Side-chain changes in a minibinder against a cupin domain

The target was a cupin type-2 domain-containing protein from the unclassified candidate division NC10, and the starting design was a helical minibinder of 90 residues. All structures were predicted and each effect came from comparing those models, so nothing was measured.

Target sequence: MIIHTSAIEGYEPPLPRKGILKYLVDPEKTGAKSFVMGFTSIEPGTGTVLAQHPEEEAYYLLRGRARAMVGGEVKEVGPGTVIFIPSNARHQIDSLGPEPLEFVWTTSPQPKRLAPKENWKKIPPA

Starting design: SDEDVENFTEEDIEALVDELVELNSLGIDDDSSEEEMKALYRVYRRLKKGAEKHPAFAKENRGVQYLLAETAVIFQSPGLKKIKEEMDNQ

Structure prediction before any mutation:
């Protein structure tokens, strides 16, 4: 599958977080069996929930400035940064602005459930 | 108990945040045991009530507001919604 991200359905988180989540590589869309890849955009002044999960995760930052926390380590970072999140490490990332924070992420193995796609507001593809 | 919310300290709120993050890591959904679903709602409800009673702790703790909002959405699924309704009526 070769597709531009503008053709992929997005999901808006519930307030107070402001942003967009797109699943780029997942079992349903691509038939992938080993990992999930996504894209996330986060408006300045907001961020992700404090999260923890057994799947390993990595981010690659594309745009914007962020404050990232992984397992108690906190660092301000920008484009070109790789963030590795070990299994069950607590993590959170904030968009510092002035541009939206944009990053690609991947998780492996695939989680049993791709939260939160059913209950978030859907954004149709362009 | 849920009635102890009026006497919550900031540490009590932080402990509930920690507990809710751990419960969310289990990926609780409609296929989970009734015990797991009830545990998720009980902790969510206590944190929600605690944050409402002590807005200064919740307002300054961005993690609390985001965690409550994203967890609340989980209870829109049919099985978890039924659990929420049962516990709210007890």
């Amino acid at each position: 599958m070769i597709i531009h991200t503008s053709a992929i359905e997005g999901y808006e988180p519930p307030l107070p977080r402001k942003g967009i989540l797109k699943y780029l590589v997942d079992p349903e869309k691509t038939g992938a069996k080993s990992f999930v890849m996504g894209f996330t955009s986060i408006e300045p002044g907001t961020g992700t929930v404090l999260a923890q999960h057994p799947e390993e995760e990595a981010y690659y930052l594309l745009r914007g400035r962020a404050r990232a926390m992984v397992g108690g380590e906190v660092k301000e970072v920008g484009p070109g940064t790789v963030i590795f999140i070990p299994s069950n490490a607590r993590h959170q990332i904030d968009s510092l602005g002035p541009e939206p924070l944009e990053f690609v992420w991947t998780t492996s193995p695939q989680p049993k459930r791709l939260a939160p796609k059913e209950n978030w507001k859907k954004i149709p593809p362009a | 108990s849920d009635e102890d919310v009026e006497n919550f300290t900031e540490e009590d709120i932080e402990a509930l945040v920690d507990e809710l993050v751990e419960l969310n890591s289990l990926g609780i959904d409609d296929d989970s045991s009734e015990e797991e679903m009830k545990a998720l709602y009980r902790v969510y409800r206590r944190l929600k009530k605690g944050a409402e009673k002590h807005p200064a702790f919740a307002k300054e703790n961005r993690g609390v507001q985001y965690l409550l909002a994203e967890t609340a959405v989980i209870f829109q699924s049919p099985g978890l919604k039924k659990i929420k309704e049962e516990m709210d009526n007890q």

The binder sat mainly on target loops, using its second and fifth helices. On the second, Asp18 formed a salt bridge with the target's Arg90, Val21 lay against its Leu50 and Arg90, and Ile28 hydrogen-bonded through the backbone to its Arg113. On the fifth, Tyr66 rested on the target loops around Pro16 and Val49, while Glu70 paired with the target's Arg17. Below, changed residues are always the binder's, and the partners they touch are the target's.

Trial 1 made Asn24→Gln, Arg62→Lys and Val73→Ser. Asn24 had no lasting contact, Arg62 bonded to Asp94 and the Thr48 backbone, and Val73 lay against Pro14 and Asn119. Against the starting design, the changes were predicted to give a better binder, which became the working design. Ser73 kept Pro14 and added a backbone hydrogen bond to Asn119, while Gln24 stayed free and Lys62 only grazed Gly45. The binder's Gly63 also gained a backbone bond to Leu50. These bonds may have offset the lost arginine contacts.

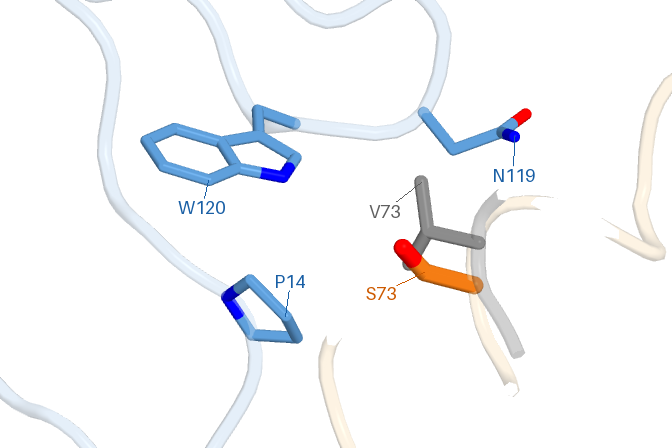
Val73→Ser near the target's Pro14, Asn119 and Trp120, with the old side chain gray, the new one orange and target residues blue. Throughout, dashed lines are the polar contacts of just the one model drawn; the discussion ignores those that don't recur across predictions.

Trial 2 made Val17→Trp and Tyr66→Pro. Val17 brushed Leu50 and Arg90; Tyr66 covered Pro16, Arg17 and Thr46 through Val49, hydrogen-bonding to the Gly47 backbone. Predicted binding showed a large loss relative to the working design. No reliable placement emerged. Proline removes the ring and strains a helix, though the bulky tryptophan may also have interfered.

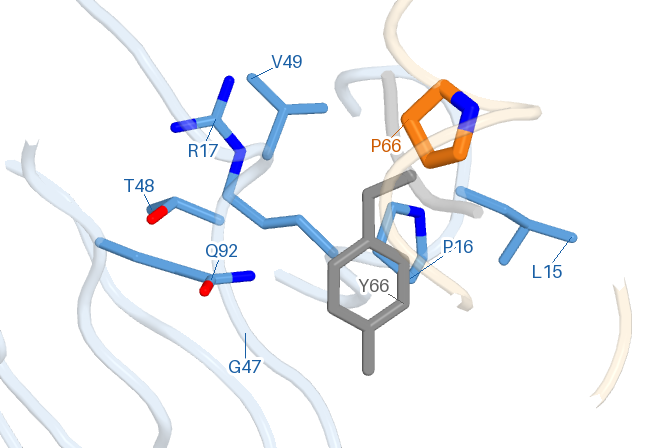
Tyr66→Pro near the target's Pro16, Gly47 and Val49.

Trial 3 made Glu14→Leu and Ser25→Ala on the second helix. Glu14 had no regular partner, and Ser25 touched His53. In the modelled complex, the variant bound more favorably and became the working design. Leu14 settled against Arg90, Ala25 grazed Arg113, and the binder's Glu11 gained a salt bridge to Arg90. Leucine can cover an arginine's hydrocarbon stem, and both new residues favor helices, so either may have helped.

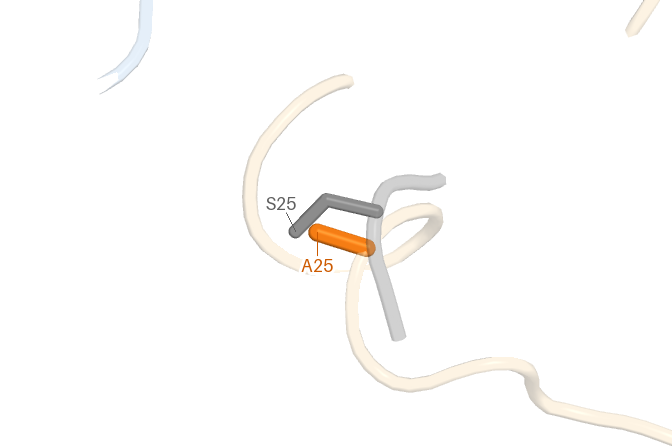
Ser25→Ala, with the old binder laid onto the new pose and no target residue near enough to draw.

Trial 4 made Asp29→His, Leu67→Ile and Glu70→Leu. Asp29 was a free loop residue, Leu67 touched Val49, and Glu70 paired with Arg17 while contacting Val49 and Trp120. Introducing these brought a steep decline in predicted binding, with no trustworthy pose. Leucine cannot replace the salt bridge to Arg17, a plausible cause.

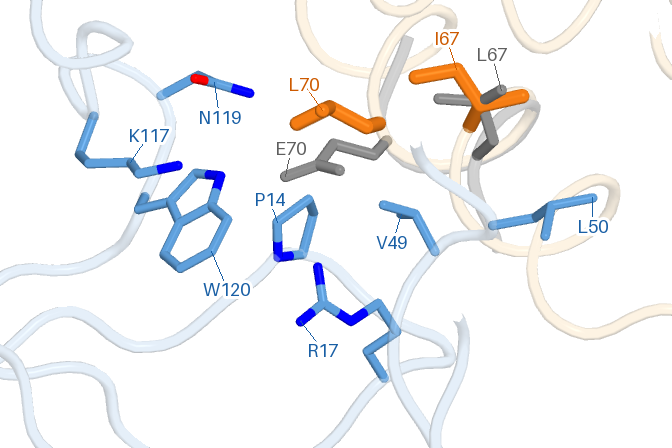
Glu70→Leu and Leu67→Ile, overlaid on the earlier pose near the target's Arg17, Val49 and Trp120.

Trial 5 made Asp18→Gln, Glu22→Thr, Leu26→Asp and Gly63→Lys. Asp18 paired with Arg90, Glu22 hydrogen-bonded to Gln52, Leu26 skimmed Arg113, and Gly63 shared a backbone bond with Leu50. The bottom line was much poorer predicted binding. The model could not place the variant with confidence. Removing two acids and adding a lysine probably suited the Arg90 region badly.

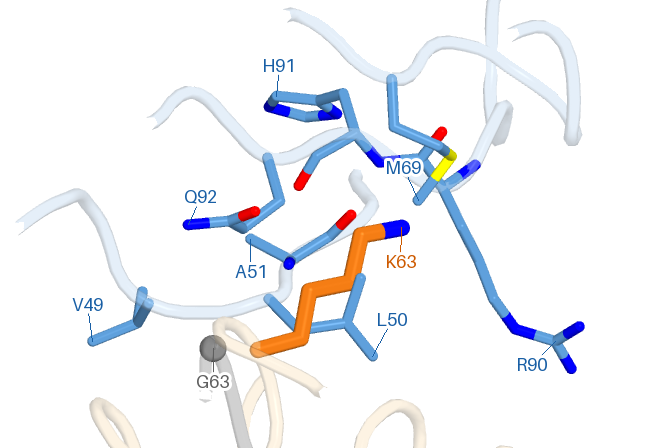
Gly63→Lys, overlaid on the earlier pose near the target's Leu50, Arg90 and Gln92.

Trial 6 made Val21→Asn, Val64→Trp and Tyr66→Ser. Val21 touched Ala51, Val64 grazed Leu50, and Tyr66 spanned the Pro16 and Val49 loops. Computationally, the variant bound far less favorably than the working design, and its position was uncertain. Serine is too small to cover the tyrosine's patch, and tryptophan may have crowded Leu50.

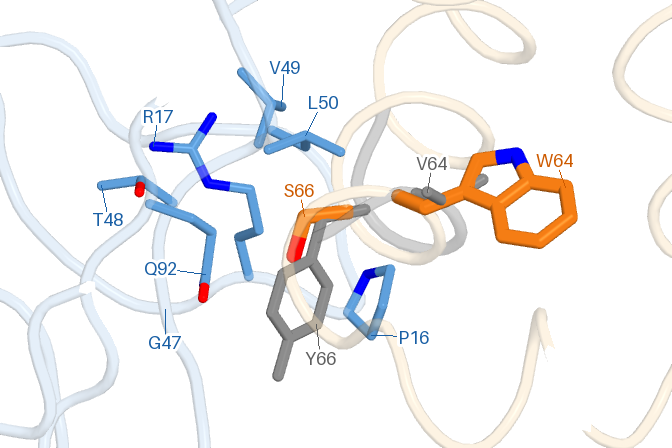
Tyr66→Ser and Val64→Trp, overlaid on the earlier pose near the target's Pro16, Val49 and Leu50.

Trial 7 made Gly27→Ala, Leu40→Tyr, Gly63→Asp and Gly79→Arg. Gly27 and Gly63 made backbone bonds to Arg113 and Leu50 respectively; the other two had no stable contacts. The changes were predicted to leave a better binder, and all were carried into the working design. Asp63 lay against Leu50 and hydrogen-bonded to Gln92, while the other new residues stayed clear of the target. The binder's Glu22 now paired with Arg90, and its Glu11 and Leu14 let go. A short hydrogen-bond acceptor seems to suit position 63, although replacing glycines may also have steadied the helices.

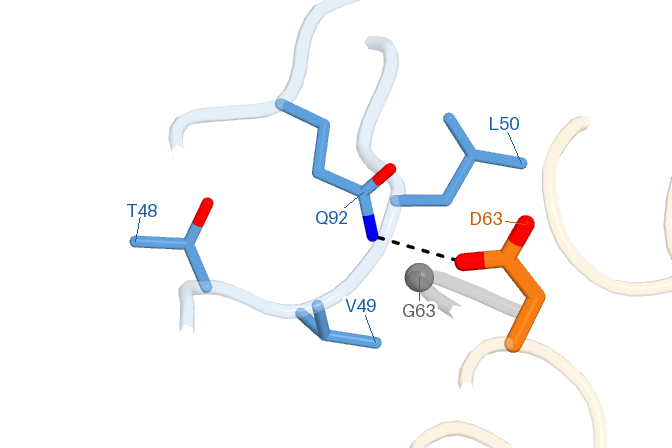
Gly63→Asp near the target's Leu50 and Gln92.

Trial 8 made Asp30→Gly, Tyr66→Pro, Gln76→Phe and Ser77→Asp. Asp30 held Lys112 and Arg113, Tyr66 occupied its usual patch, Gln76 brushed Asn119, and Ser77 touched Leu114 and bonded to Asn119. The computed result was a large loss in binding. Pro66 retained only Pro16 and Val49, Gly30 scarcely reached Lys112, and the binder's Ile28 lost its hold on Arg113 and Leu114. Phe76 met Asn119 and Asp77 paired with Arg113, apparently too little compensation.

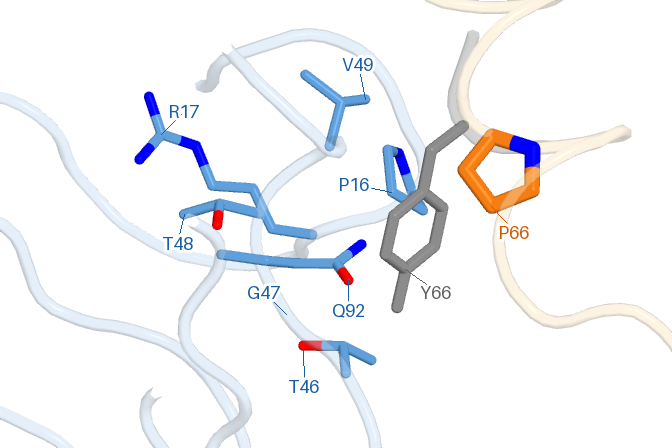
Tyr66→Pro near the target's Pro16, Gly47 and Val49.

Trial 9 made Val17→Ile, Gln65→Phe and Gln76→Ile. Gln65 rested on Pro16, while Val17 and Gln76 lightly touched Leu50 and Asn119 respectively. In the model, the variant bound much less favorably and found no dependable pose. These modest contacts do not explain so large an effect.

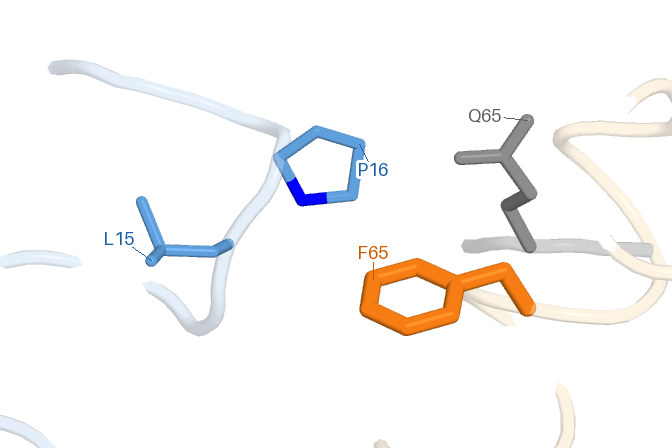
Gln65→Phe near the target's Leu15 and Pro16.

Trial 10 made Gln65→Glu and Gln76→Asn, again at the residues beside Pro16 and Asn119. Introducing them gave essentially no shift in predicted binding, and the working design was kept. Glu65 still rested on Pro16, while Asn76 had no persistent contact. Glutamate's similar shape probably let it stand in for glutamine.

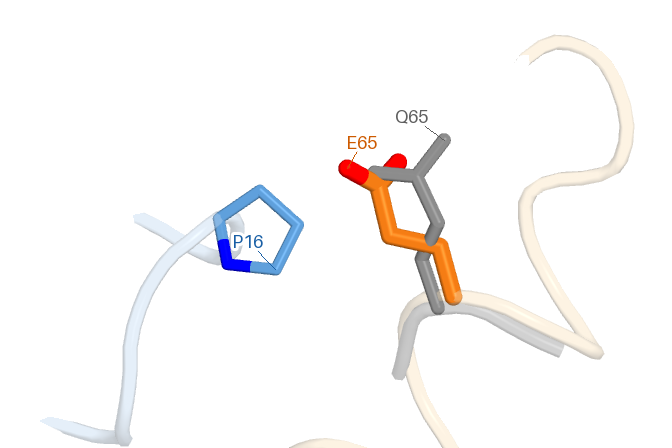
Gln65→Glu beside the target's Pro16.

Trial 11 made Asp29→Asn and Pro78→Ile. Asp29 just reached Lys112 and Arg113, and Pro78, in the sixth helix, had no partner. The verdict was far poorer predicted binding, without a credible pose. Contacts explain little here; lost charge attraction or an altered helix start are possibilities.

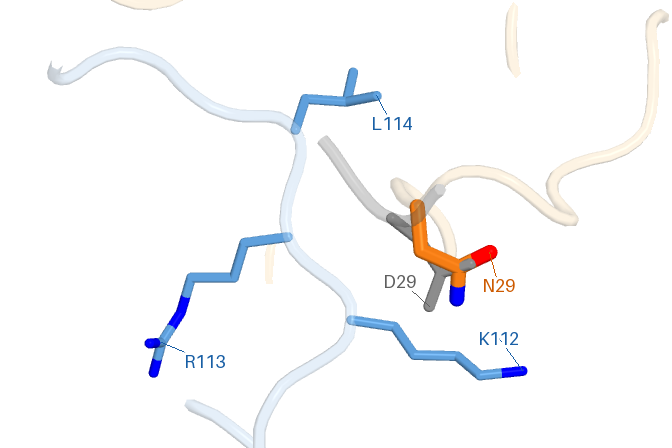
Asp29→Asn near the target's Lys112, Arg113 and Leu114.

Trial 12 made Asp29→Gln, Asp63→Trp and Tyr66→Val. Asp29 skirted Lys112 and Arg113, Asp63 engaged Leu50 and Gln92, and Tyr66 bridged its two loops. Computationally, this binder compared very unfavorably with the working design and could not be reliably placed. Tryptophan may be too bulky at 63, and valine too short at 66.

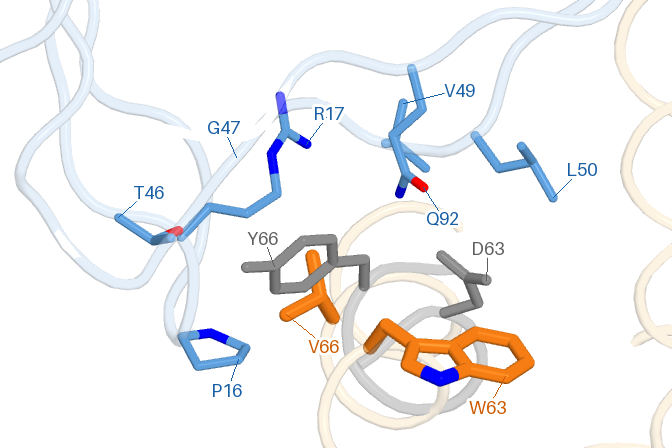
Tyr66→Val and Asp63→Trp, overlaid on the earlier pose near the target's Pro16, Leu50 and Gln92.

Trial 13 made Ala25→Ser, Lys62→Arg, Asp63→Thr and Ser73→Ala. Ala25 touched His53, Lys62 paired with Asp94, both Lys62 and Asp63 bonded to Gln92, and Ser73 bonded to Asn119. The changes were predicted to leave a much poorer binder. The pose shifted: Ser25 kept His53 and Arg62 kept Asp94, but Arg62 and Thr63 bonded to the Thr48 and Leu50 backbones instead of Gln92. Ala73 lost contact, and the binder's Ile28 lost its bond to Leu114. The new bonds apparently could not replace the old.

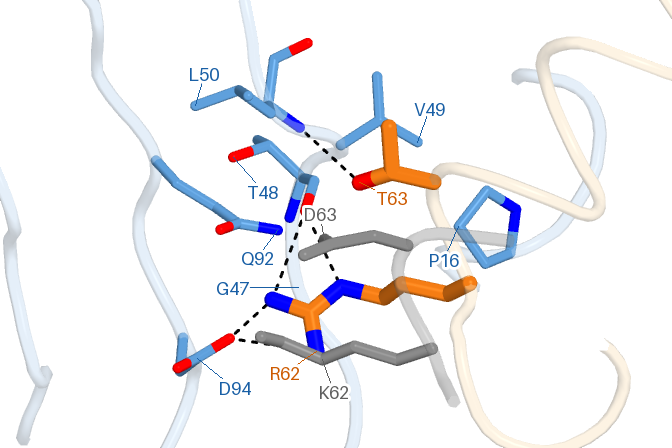
Lys62→Arg and Asp63→Thr near the target's Thr48, Leu50, Gln92 and Asp94.

Trial 14 made Glu22→Lys, Leu67→Tyr and Glu70→Asp. The glutamates paired with Arg90 and Arg17 respectively, and Leu67 touched Val49. Modelled binding showed a heavy loss. The binder moved, with Lys22 against Gln52, Tyr67 bonded to the Leu50 backbone and Asp70 paired with Arg113. Both original salt bridges were gone, probably because lysine reversed one charge and aspartate shortened the other's reach.

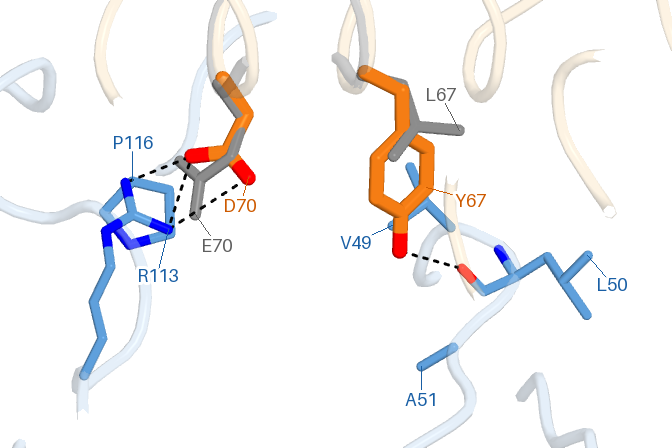
Glu70→Asp and Leu67→Tyr near the target's Val49, Leu50 and Arg113, with the old binder laid onto the new pose.

Trial 15 made Asp18→Glu and Tyr66→Val. Asp18 held Arg90 by a salt bridge and a backbone bond, and Tyr66 covered its patch and bonded to Gly47. In the predicted complex, the variant bound far less favorably. Glu18 hardly reached Arg90, Val66 kept only Pro16 and Val49, and the binder's Asp63 came near the like-charged Asp94. Keeping charge or hydrophobicity without the original shape seemed insufficient.

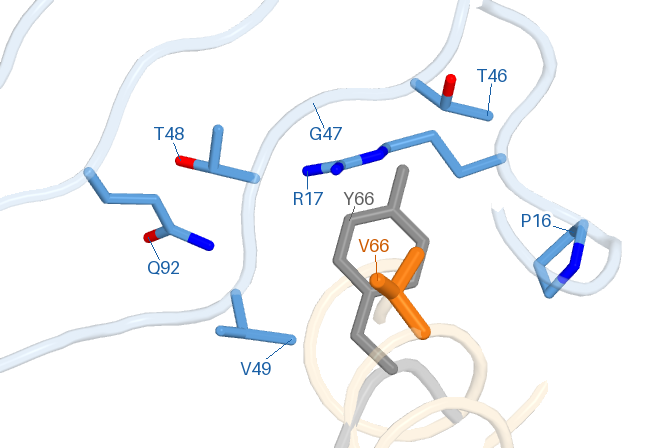
Tyr66→Val near the target's Pro16, Gly47 and Val49.

Trial 16 made Val17→Ala, Asp30→Thr and Tyr66→Arg. Val17 grazed Leu50, Asp30 held Lys112 and Arg113, and Tyr66 lay across Pro16, Arg17 and Gly47 through Val49. Introducing these caused a sharp decline in predicted binding and left no convincing pose. Arginine would put positive charge near Arg17, while threonine removes an acid beside two basic residues.

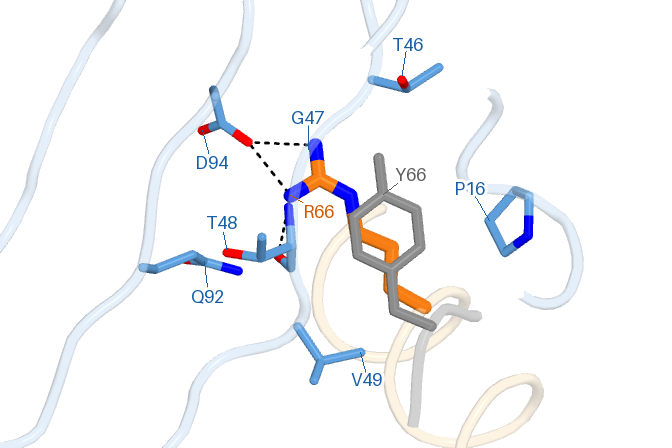
Tyr66→Arg near the target's Pro16, Gly47 and Val49.

Trial 17 made Asp18→Gln, Ile28→Phe, Met37→Lys and Lys62→Arg. Asp18 paired with Arg90, Ile28 lay on Arg113 and Leu114, Met37 had no partner, and Lys62 engaged Gln92 and Asp94. The upshot was poorer predicted binding. Gln18 hydrogen-bonded to Arg90 without a salt bridge, Phe28 traded Leu114 and its backbone bond for Pro116, and Lys37 stayed free. Arg62 kept both partners but approached the target's Arg67. That repulsion or the lost bonds could account for the drop.

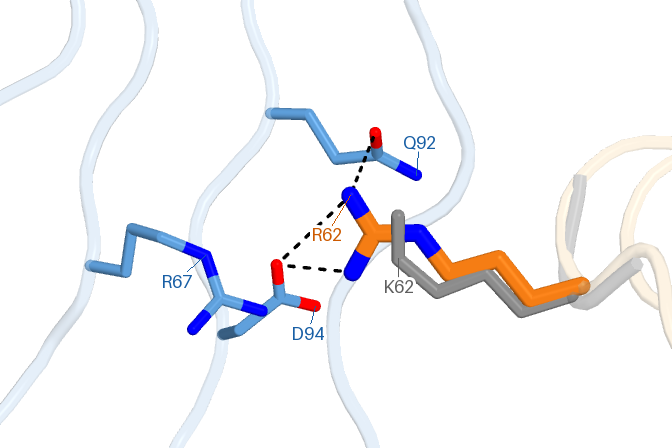
Lys62→Arg near the target's Arg67, Gln92 and Asp94.

Trial 18 made Ile28→Leu, Asp29→Phe, Gln65→Arg and Ser73→Lys. Ile28 held Arg113 and Leu114, Asp29 skimmed Lys112 and Arg113, Gln65 touched Pro16, and Ser73 bonded to Asn119. Computationally, the variant bound much less favorably, with its placement unresolved. Adding positive charge against an arginine-rich surface may have contributed.

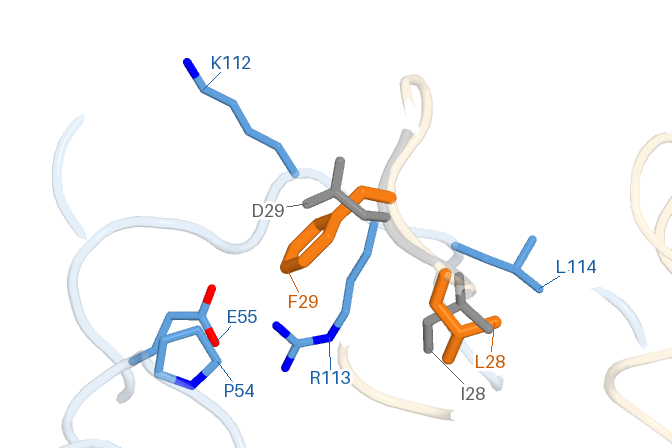
Ile28→Leu and Asp29→Phe, overlaid on the earlier pose near the target's Lys112, Arg113 and Leu114.

Trial 19 made Val17→Ala, Tyr66→Asn and Ser73→Glu. Val17 brushed Leu50, Tyr66 spanned its loops, and Ser73 bonded to Asn119. The changes were predicted to leave a far poorer binder, and no firm pose emerged. Asparagine can hydrogen-bond but lacks the ring's breadth, which probably mattered.

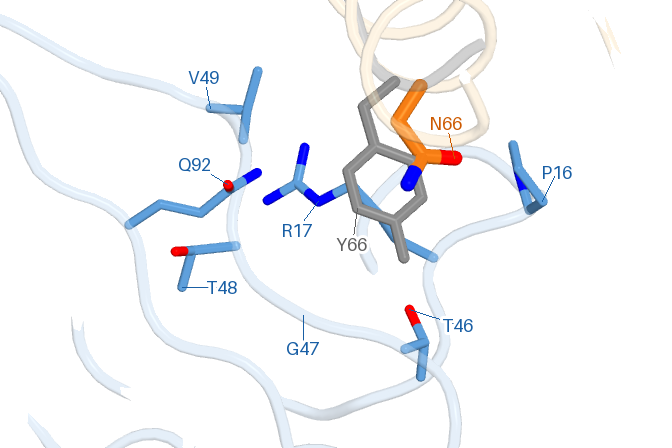
Tyr66→Asn, overlaid on the earlier pose near the target's Pro16, Gly47 and Val49.

The best design was the one from trial 7, predicted to bind far better than the start and with a confidently modelled interface. It carried Glu14→Leu, Asn24→Gln, Ser25→Ala, Gly27→Ala, Leu40→Tyr, Arg62→Lys, Gly63→Asp, Val73→Ser and Gly79→Arg.

Final design: SDEDVENFTEEDILALVDELVELQALAIDDDSSEEEMKAYYRVYRRLKKGAEKHPAFAKENKDVQYLLAETASIFQSPRLKKIKEEMDNQ

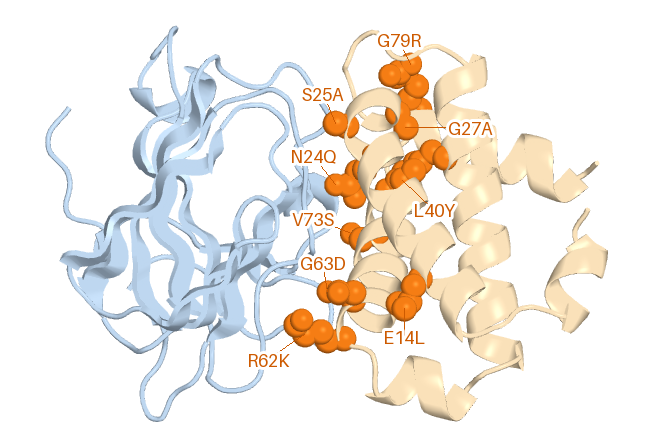
The final complex, with the target pale blue, the binder pale orange and side chains that differ from the start as orange spheres.

No change was tested alone, so individual preferences remain inferences. On the binder's fifth helix, the predictions favor tyrosine at 66, covering the target's Pro16 and Val49 loops and bonding to its Gly47; every variant replacing it fared far worse. Around it, they favor lysine at 62 for the target's Asp94 and Gln92, aspartate at 63 for its Gln92 and Leu50, leucine at 67 on its Val49, glutamate at 70 for its Arg17, and serine at 73 and 77 near its Asn119. Position 65 appeared to accept glutamine or glutamate.

On the second helix and following loop, the predictions favor the binder's Asp18 and Glu22 against the target's Arg90, compact Val21 and Ala25 against its Leu50 and His53, and Ile28 and Asp30 making backbone bonds along its Lys112 to Leu114. They disfavor removing acids that face basic target residues, changing the length of those at 18 and 70, adding bulk at 63 to 65, and giving up the ring at 66.